Client: The target is an archaeal Lrp/AsnC family transcriptional regulator, possibly just one domain of it, and the binder is a nanobody.

Target sequence: MVDKKSAEIDRSDIEEAMKSYYQDEPVKALIGLKVDTKYTDEIAKAVSLYENIVDVYLVTGDMDLLLKGYFENFKVLKDFLVKEVPKITGVKETKTMQVVTTFKEDGKVIDI

Starting nanobody, the first working design: EVQLVESGGGLVQAGGSLRLSCVASGIDIDDKFLAWYRQPPGNERDWVATIRNKNSLYADSVKGRFTVSRDNAKNTLYLQMNSLEPEDTATYYCWDLKNIIWGQGTLVTVSS

Predicted structure:
């Protein structure tokens, strides 16, 4: 139950809290996929059709594919994982890492 | 039961064009990952193109010459092949990632 003091938060405070809480800001994410290896190439081609996905790599280790994506906000990332990835036969597992800070990318140091 | 039936293959001179069709039944092709593959005589199947909705991806060997498209009202996938070369000679198959189903294929022969 929200008390009276919380209900009196002015409009800009509410907008800022919703933005932060719902992650209204753009999200960069690294997404690992574990896949049925019979369909690795097909799955890679399927995920490459998504405009949010800017890089797709076949990798070694626990995961088979590693994706880098840009999403308008967290809801769009969640929809990709919950609604879109399940449409792709052979994806067994996903591991998602939201990027908090980019220090260097494509050989370029990002200024602080 | 999901079925894919290809048609439109035939004999064509180098530099010519053909349009292949793939009629789907048992699925609605809207929002599905569909692909064209080809199998040259005596060789393995090679990927040609993948489409979902309005987004498509092409093998380097056909980029700029082939166009994949769909007609949801006819539940049909198309492959427009222009500037055909003898190396394009193959049996062409459509393929559905969700159901892992191949069509019977349609033969394209490109003569010099």
């Amino acid at each position: 139950m929200v008390d009276k003091k919380s209900a009196e938060i002015d409009r800009s405070d509410i907008e800022e809290a919703m933005k932060s809480y719902y992650q209204d800001e753009p999200v960069k994410a690294l997404i690992g996929l574990k896949v049925d290896t019979k369909y690795t190439d097909e799955i890679a081609k399927a995920v490459s059709l998504y405009e949010n996905i800017v890089d797709v790599y076949l990798v070694t280790g626990d995961m088979d594919l590693l994706l880098k994506g840009y999403f308008e906000n967290f809801k769009v990332l969640k929809d990709f994982l919950v609604k879109e990835v399940p449409k792709i036969t052979g994806v067994k597992e996903t591991k998602t890492m939201q990027v908090v800070t980019t220090f260097k990318e494509d050989g370029k140091v990002i200024d602080i | 039961e999901v079925q894919l039936v290809e048609s439109g293959g035939g004999l064509v001179q180098a530099g010519g064009s053909l349009r292949l069709s793939c009629v789907a039944s048992g699925i609605d092709i809207d929002d599905k990952f569909l692909a064209w593959y080809r199998q040259p005589p005596g060789n393995e199947r090679d990927w040609v193109a993948t489409i979902r909705n309005k987004n498509s991806l092409y093998a380097d060997s056909v980029k700029g010459r082939f166009t994949v498209s769909r007609d949801n009202a006819k539940n049909t996938l198309y492959l427009q092949m222009n500037s055909l070369e003898p190396e394009d000679t193959a049996t062409y198959y459509c393929w559905d990632l969700k159901n892992i189903i191949w069509g019977q294929g349609t033969l394209v022969t490109v003569s010099s």

Consultant: Every structure and binding effect discussed here is computed, and only experiments could confirm any of it.

Client: Take leucine 57 to phenylalanine first. What does the old residue do?

Consultant: Numbering runs sequentially along each chain. Leu57 sits in the nanobody's second binding loop (CDR2) and rests against the target's Lys45. The mutant is a far poorer predicted binder, so the working design stays as it is. The model finds no trustworthy placement for it, leaving no new contacts to read. Perhaps the bulkier aromatic ring is hard to fit here.

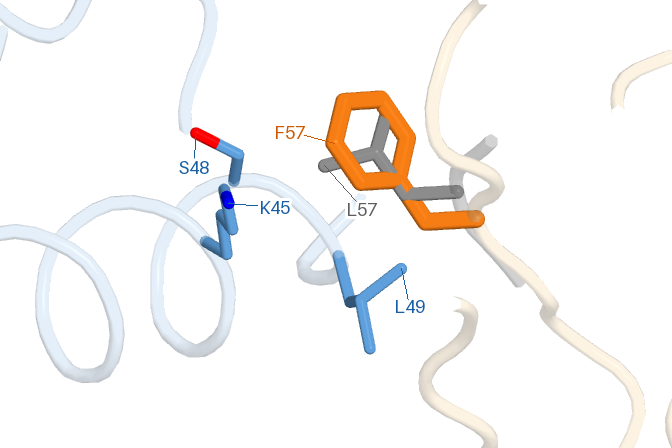
Leucine 57 to phenylalanine, with the old side chain gray, the new one orange, and the target's Lys45, Ser48 and Leu49 blue. Here and below, any dashes link polar atoms that lie close in one sampled model; only those that persist from model to model count as bonds in the text.

Client: Next, tryptophan 95 to valine, in the third loop.

Consultant: Trp95, in CDR3, lies against the target's Glu42. Its replacement ranks worse than the working design, which is kept. Val95 has no steady contact with the target. The binder's Leu97 now leans on Glu42, but the binder's Arg52 loses its contact with the target's Tyr50. Valine is much smaller, which probably explains why it no longer reaches Glu42.

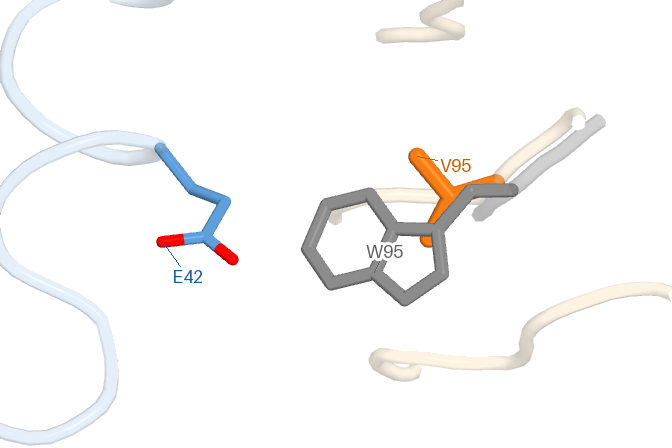
Tryptophan 95 to valine, beside the target's Glu42.

Client: Now two mutations together in CDR2: arginine 52 to methionine and serine 56 to valine.

Consultant: Arg52 does a lot in the working design. It lies against the target's Tyr50 and forms a salt bridge with the target's Glu84, though its charge is also close to the like charge of the target's Lys87. Ser56 only grazes the target's Leu49. The pair is predicted to destabilize the complex severely, and it is dropped. No reliable pose emerges. Methionine has no charge to pair with Glu84, a likely part of the problem, but the two mutations can't be separated.

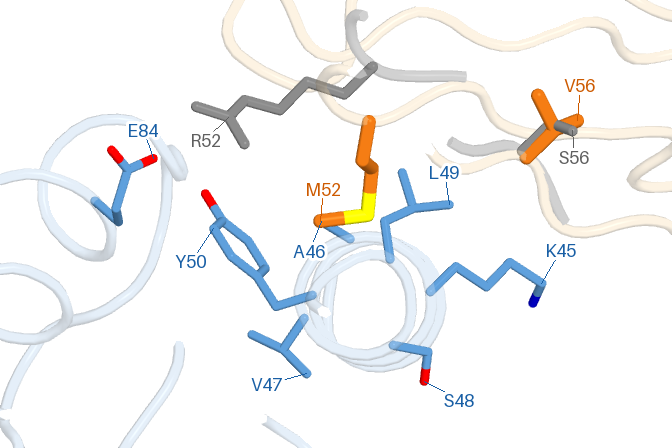
Arginine 52 to methionine and serine 56 to valine, laid onto the earlier design's pose, near the target's Leu49, Tyr50 and Glu84.

Client: What about phenylalanine 33 to tyrosine, combined with isoleucine 100 to serine?

Consultant: Phe33, in the first loop (CDR1), sits among the target's Ala46, Leu49, Tyr50 and Ile88. Ile100, in CDR3, rests on the target's Tyr39. The double mutant underperforms badly in silico, and the working design is unchanged. The model can't place it with any confidence. Both mutations add a hydroxyl where the old side chain was purely apolar, which may be unwelcome, but this mutant can't say which one matters.

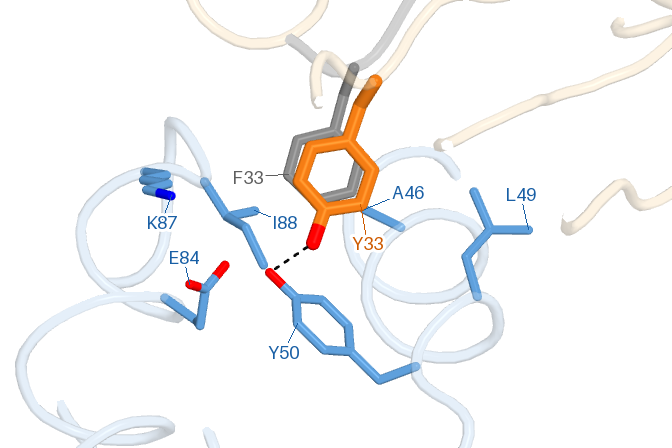
Phenylalanine 33 to tyrosine, near the target's Ala46, Leu49, Tyr50 and Ile88.

Client: Then phenylalanine 33 to proline, on its own.

Consultant: The same four target residues surround the starting side chain. Proline is predicted to be highly damaging here, and the mutant is set aside. Again there is no dependable pose. Proline offers far less apolar surface than phenylalanine and also stiffens the backbone, so either effect could contribute.

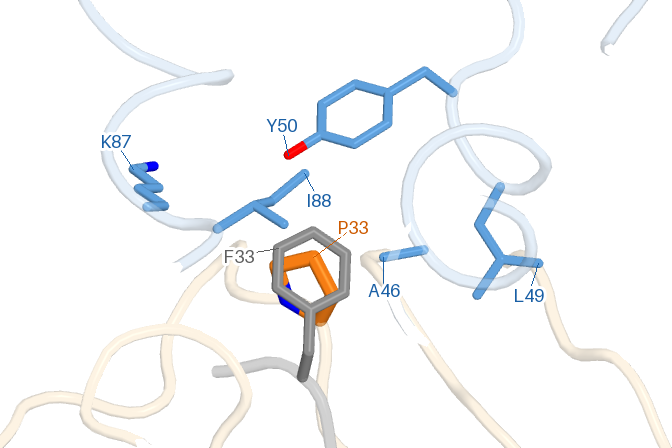
Phenylalanine 33 to proline, near the target's Ala46, Leu49, Tyr50 and Ile88.

Client: Leucine 97 to lysine?

Consultant: Leu97, in CDR3, makes only light contact with the target's Glu42, Ala46, Ile88 and Thr89. A lysine might look attractive beside Glu42, yet the mutant ranks far worse than the working design, which stands. No convincing pose is predicted. The likely cost is placing a charge next to the apolar Ala46 and Ile88.

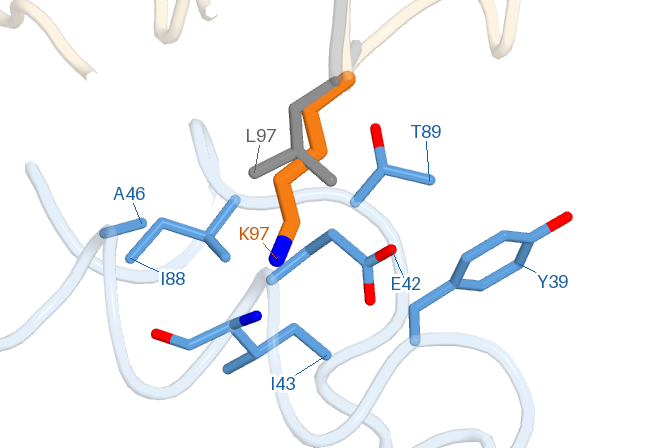
Leucine 97 to lysine, laid onto the earlier design's pose, near the target's Glu42, Ala46, Ile88 and Thr89.

Client: Another pair: isoleucine 51 to tryptophan and tryptophan 95 to glutamate.

Consultant: Ile51, in CDR2, has a slight contact with the target's Leu49, while Trp95 covers the target's Glu42. Together the mutations make a far poorer predicted binder, and neither is kept. The modelled complex has no trustworthy arrangement. Glutamate would bring a negative charge towards the negative Glu42, a plausible source of repulsion, though the larger residue at 51 could be equally to blame.

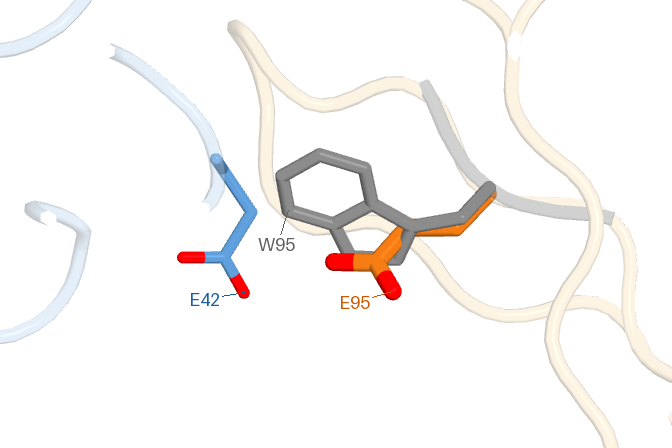
Tryptophan 95 to glutamate, laid onto the earlier design's pose, beside the target's Glu42.

Client: Back to position 97, with leucine to serine this time.

Consultant: The starting contacts are the same light ones, to the target's Glu42, Ala46, Ile88 and Thr89. Serine is predicted to be strongly damaging, so leucine remains. The pose is unreliable once more. Serine carries no charge, so charge alone can't explain the losses at this position; the shared feature of serine and lysine is that a polar group replaces an apolar one.

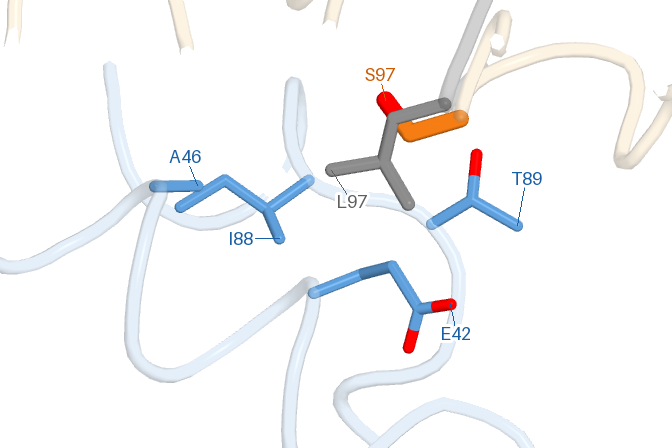
Leucine 97 to serine, near the target's Glu42, Ala46, Ile88 and Thr89.

Client: And phenylalanine 33 to tyrosine alone, leaving Ile100 in place?

Consultant: This isolates one half of the earlier pair. Phe33 still sits against the target's Ala46, Leu49, Tyr50 and Ile88. On its own, the mutation ranks far worse than the working design, and it isn't adopted. The model again gives no firm placement. So tyrosine 33 is enough to cause a large predicted loss, probably because its hydroxyl suits these mostly apolar neighbours poorly. The effect of serine 100 remains unknown.

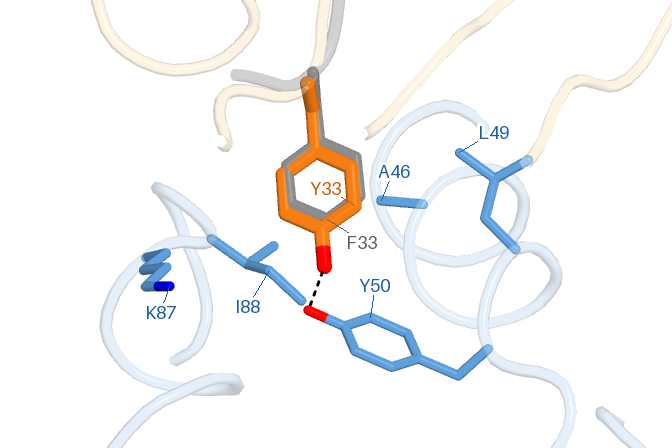
Phenylalanine 33 to tyrosine as a single mutation, near the target's Ala46, Leu49, Tyr50 and Ile88.

Client: Now threonine 50 to serine with lysine 98 to leucine.

Consultant: Thr50, in CDR2, lightly touches the target's Lys45 and Leu49. Lys98, in CDR3, makes a hydrogen bond to the target's Thr89 through its backbone, not its side chain. The double mutant is a poorer predicted binder, and the working design carries on without it. Yet Ser50 keeps the same light contacts and Leu98 keeps the backbone hydrogen bond. The contacts don't explain the drop, nor show which mutation causes it.

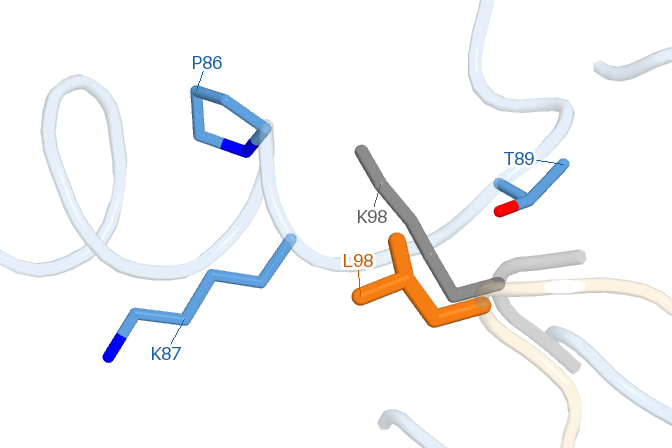
Lysine 98 to leucine, near the target's Pro86, Lys87 and Thr89.

Client: Lysine 32 to leucine, in CDR1?

Consultant: Lys32 has no steady contact with the target. The mutant outperforms the working design in silico and replaces it, so Leu32 is carried forward. Leu32 doesn't touch the target steadily either, so the gain has no visible explanation at the interface.

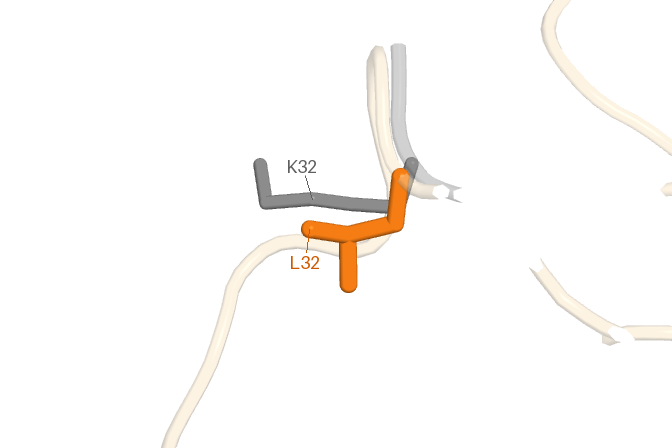
Lysine 32 to leucine, with no target residue close enough to be drawn.

Client: On that new background, phenylalanine 33 to isoleucine and asparagine 53 to leucine.

Consultant: Phe33 has its familiar four target neighbours, while Asn53, in CDR2, has no steady contact. The pair is predicted to stabilize the complex, and both mutations enter the working design. Ile33 keeps to the target's Ala46 and Ile88, and Leu53 still touches nothing steadily. Elsewhere, the binder's Arg52 and Leu57 gain contact with the target's Leu49, its Leu97 settles on Glu42, and Arg52 is no longer close to the like charge of Lys87. Isoleucine is smaller than phenylalanine but equally apolar, which probably lets it suit this spot where tyrosine didn't. How much Leu53 adds can't be told.

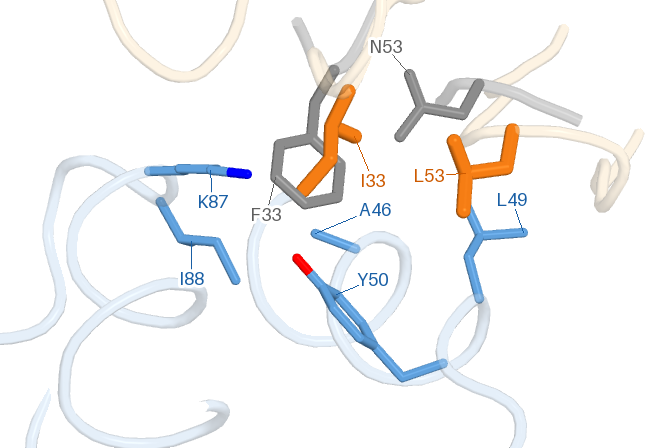
Phenylalanine 33 to isoleucine and asparagine 53 to leucine, near the target's Ala46, Leu49, Tyr50 and Ile88.

Client: Threonine 50 to tyrosine next.

Consultant: Thr50 now rests on the target's Leu49. Tyrosine is predicted to be advantageous, and the mutant becomes the working design. Tyr50 of the binder covers both Lys45 and Leu49 of the target, although the binder's Tyr37 gives up its hydrogen bond to the target's Glu42. The larger aromatic side chain offers more contact surface, which may outweigh that loss.

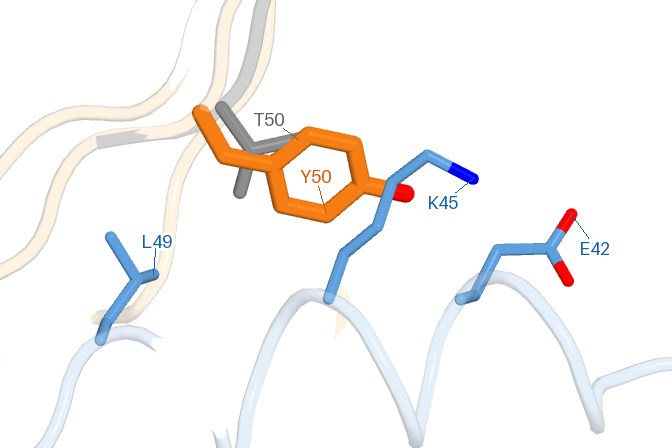
Threonine 50 to tyrosine, near the target's Glu42, Lys45 and Leu49.

Client: Would leucine 97 to tyrosine behave similarly?

Consultant: Leu97 is now more engaged: it lies against the target's Glu42 and Ile88, and its backbone hydrogen-bonds to Thr89. The tyrosine mutant ranks far below the working design, which keeps its leucine. No confident arrangement is found. Tyrosine is both bulkier and more polar than leucine, and either property may be the obstacle.

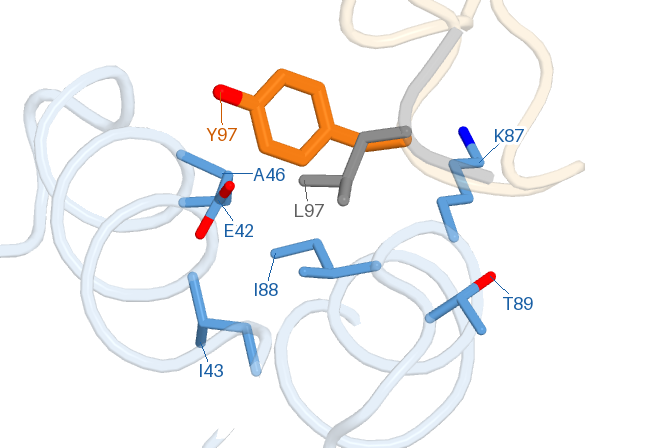
Leucine 97 to tyrosine, near the target's Glu42, Ala46, Ile88 and Thr89.

Client: Serine 56 to arginine?

Consultant: Ser56 still has only a faint contact with the target's Leu49. Arginine gives a poorer predicted binder, so serine stays. Arg56 makes the same faint contact and no new one, so the contacts offer no reason for the decline.

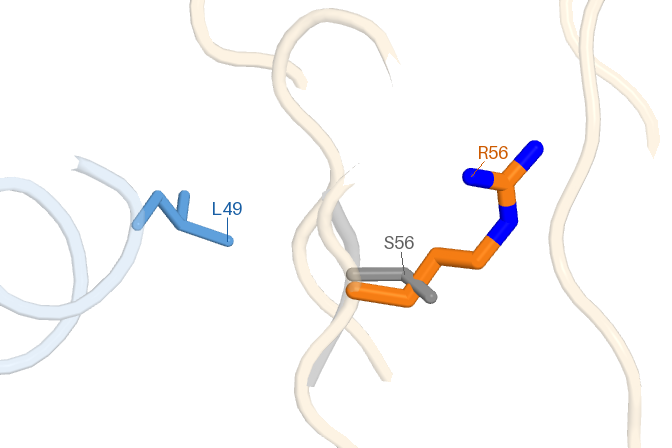
Serine 56 to arginine, near the target's Leu49.

Client: Leucine 57 to tyrosine together with tryptophan 95 to glycine?

Consultant: Leu57 now touches both Lys45 and Leu49 of the target, and Trp95 still covers Glu42. The combination is predicted to destabilize the complex heavily, and it is rejected. The model offers no pose worth reading. Glycine has no side chain with which to cover Glu42, a probable handicap, but tyrosine 57 may share the blame.

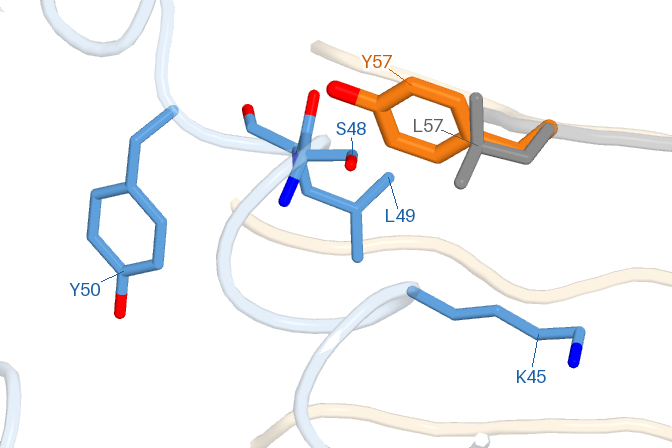
Leucine 57 to tyrosine, laid onto the earlier design's pose, near the target's Lys45, Ser48, Leu49 and Tyr50.

Client: Asparagine 55 to arginine, with leucine 97 to tyrosine again?

Consultant: The side chain of Asn55, in CDR2, hydrogen-bonds to the backbone of the target's Leu49 and also rests against that residue. Leu97 has the contacts described before. This mutant is a far poorer predicted binder, and the working design holds. Its pose is not credible. Tyrosine 97 alone already brings a large predicted loss, so arginine 55 can't be judged from this pair.

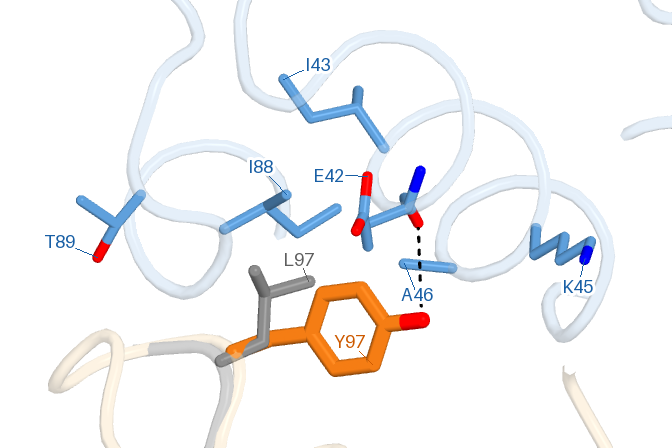
Leucine 97 to tyrosine in the double mutant, near the target's Glu42, Ala46, Ile88 and Thr89.

Client: And leucine 57 to phenylalanine, retried on the current background?

Consultant: Leu57 has gained the target's Leu49 as a neighbour alongside Lys45 since the first attempt. Even so, phenylalanine ranks far worse than the working design, and leucine is retained. The placement is again unreliable. With two backgrounds agreeing, the larger ring looks a poor fit at this position.

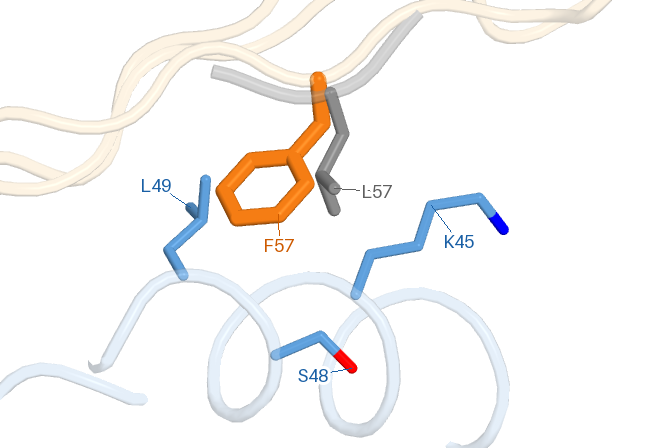
Leucine 57 to phenylalanine on the later background, laid onto the earlier design's pose, near the target's Lys45, Ser48 and Leu49.

Client: Which design is best overall, then?

Consultant: The one carrying leucine 32, isoleucine 33, tyrosine 50 and leucine 53. It ranks far better than the starting nanobody, with a confidently predicted interface.

Final design: EVQLVESGGGLVQAGGSLRLSCVASGIDIDDLILAWYRQPPGNERDWVAYIRLKNSLYADSVKGRFTVSRDNAKNTLYLQMNSLEPEDTATYYCWDLKNIIWGQGTLVTVSS

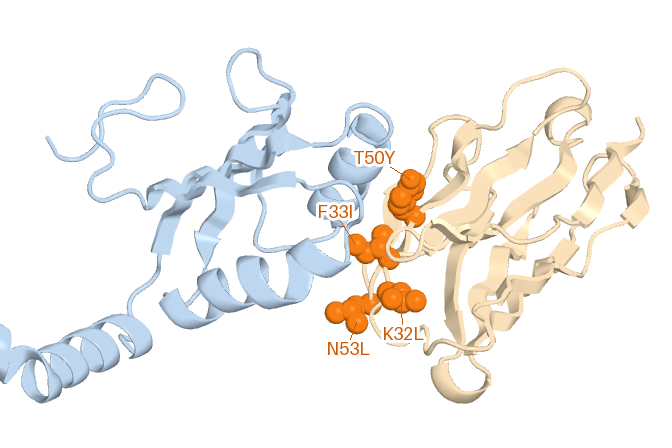
The whole final complex, target pale blue and binder pale orange, with the side chains that differ from the start as orange spheres.

Client: What does this target want from a binder?

Consultant: The predictions favor apolar side chains of moderate size at the centre. At 33, isoleucine suits the target's Ala46, Tyr50 and Ile88, while tyrosine and proline are best avoided. At 97, leucine is favored over lysine, serine and tyrosine. At 57, leucine is preferred to phenylalanine, and probably to tyrosine, which was tried only in a pair.

Broad aromatics help elsewhere: tyrosine 50 over the target's Lys45 and Leu49, and tryptophan 95 against Glu42, where valine does worse.

Around these, charge and polarity should match. Asp31 pairs with the target's Lys87 and Arg52 with its Glu84, so keeping both charges is sensible, though Asp31 was never varied and Arg52 only alongside another mutation. Asn55 is worth keeping for its hydrogen bond to Leu49's backbone, with the same caution.

Leucine at 32 is favored and serine at 56 preferred to arginine, but the contacts explain neither.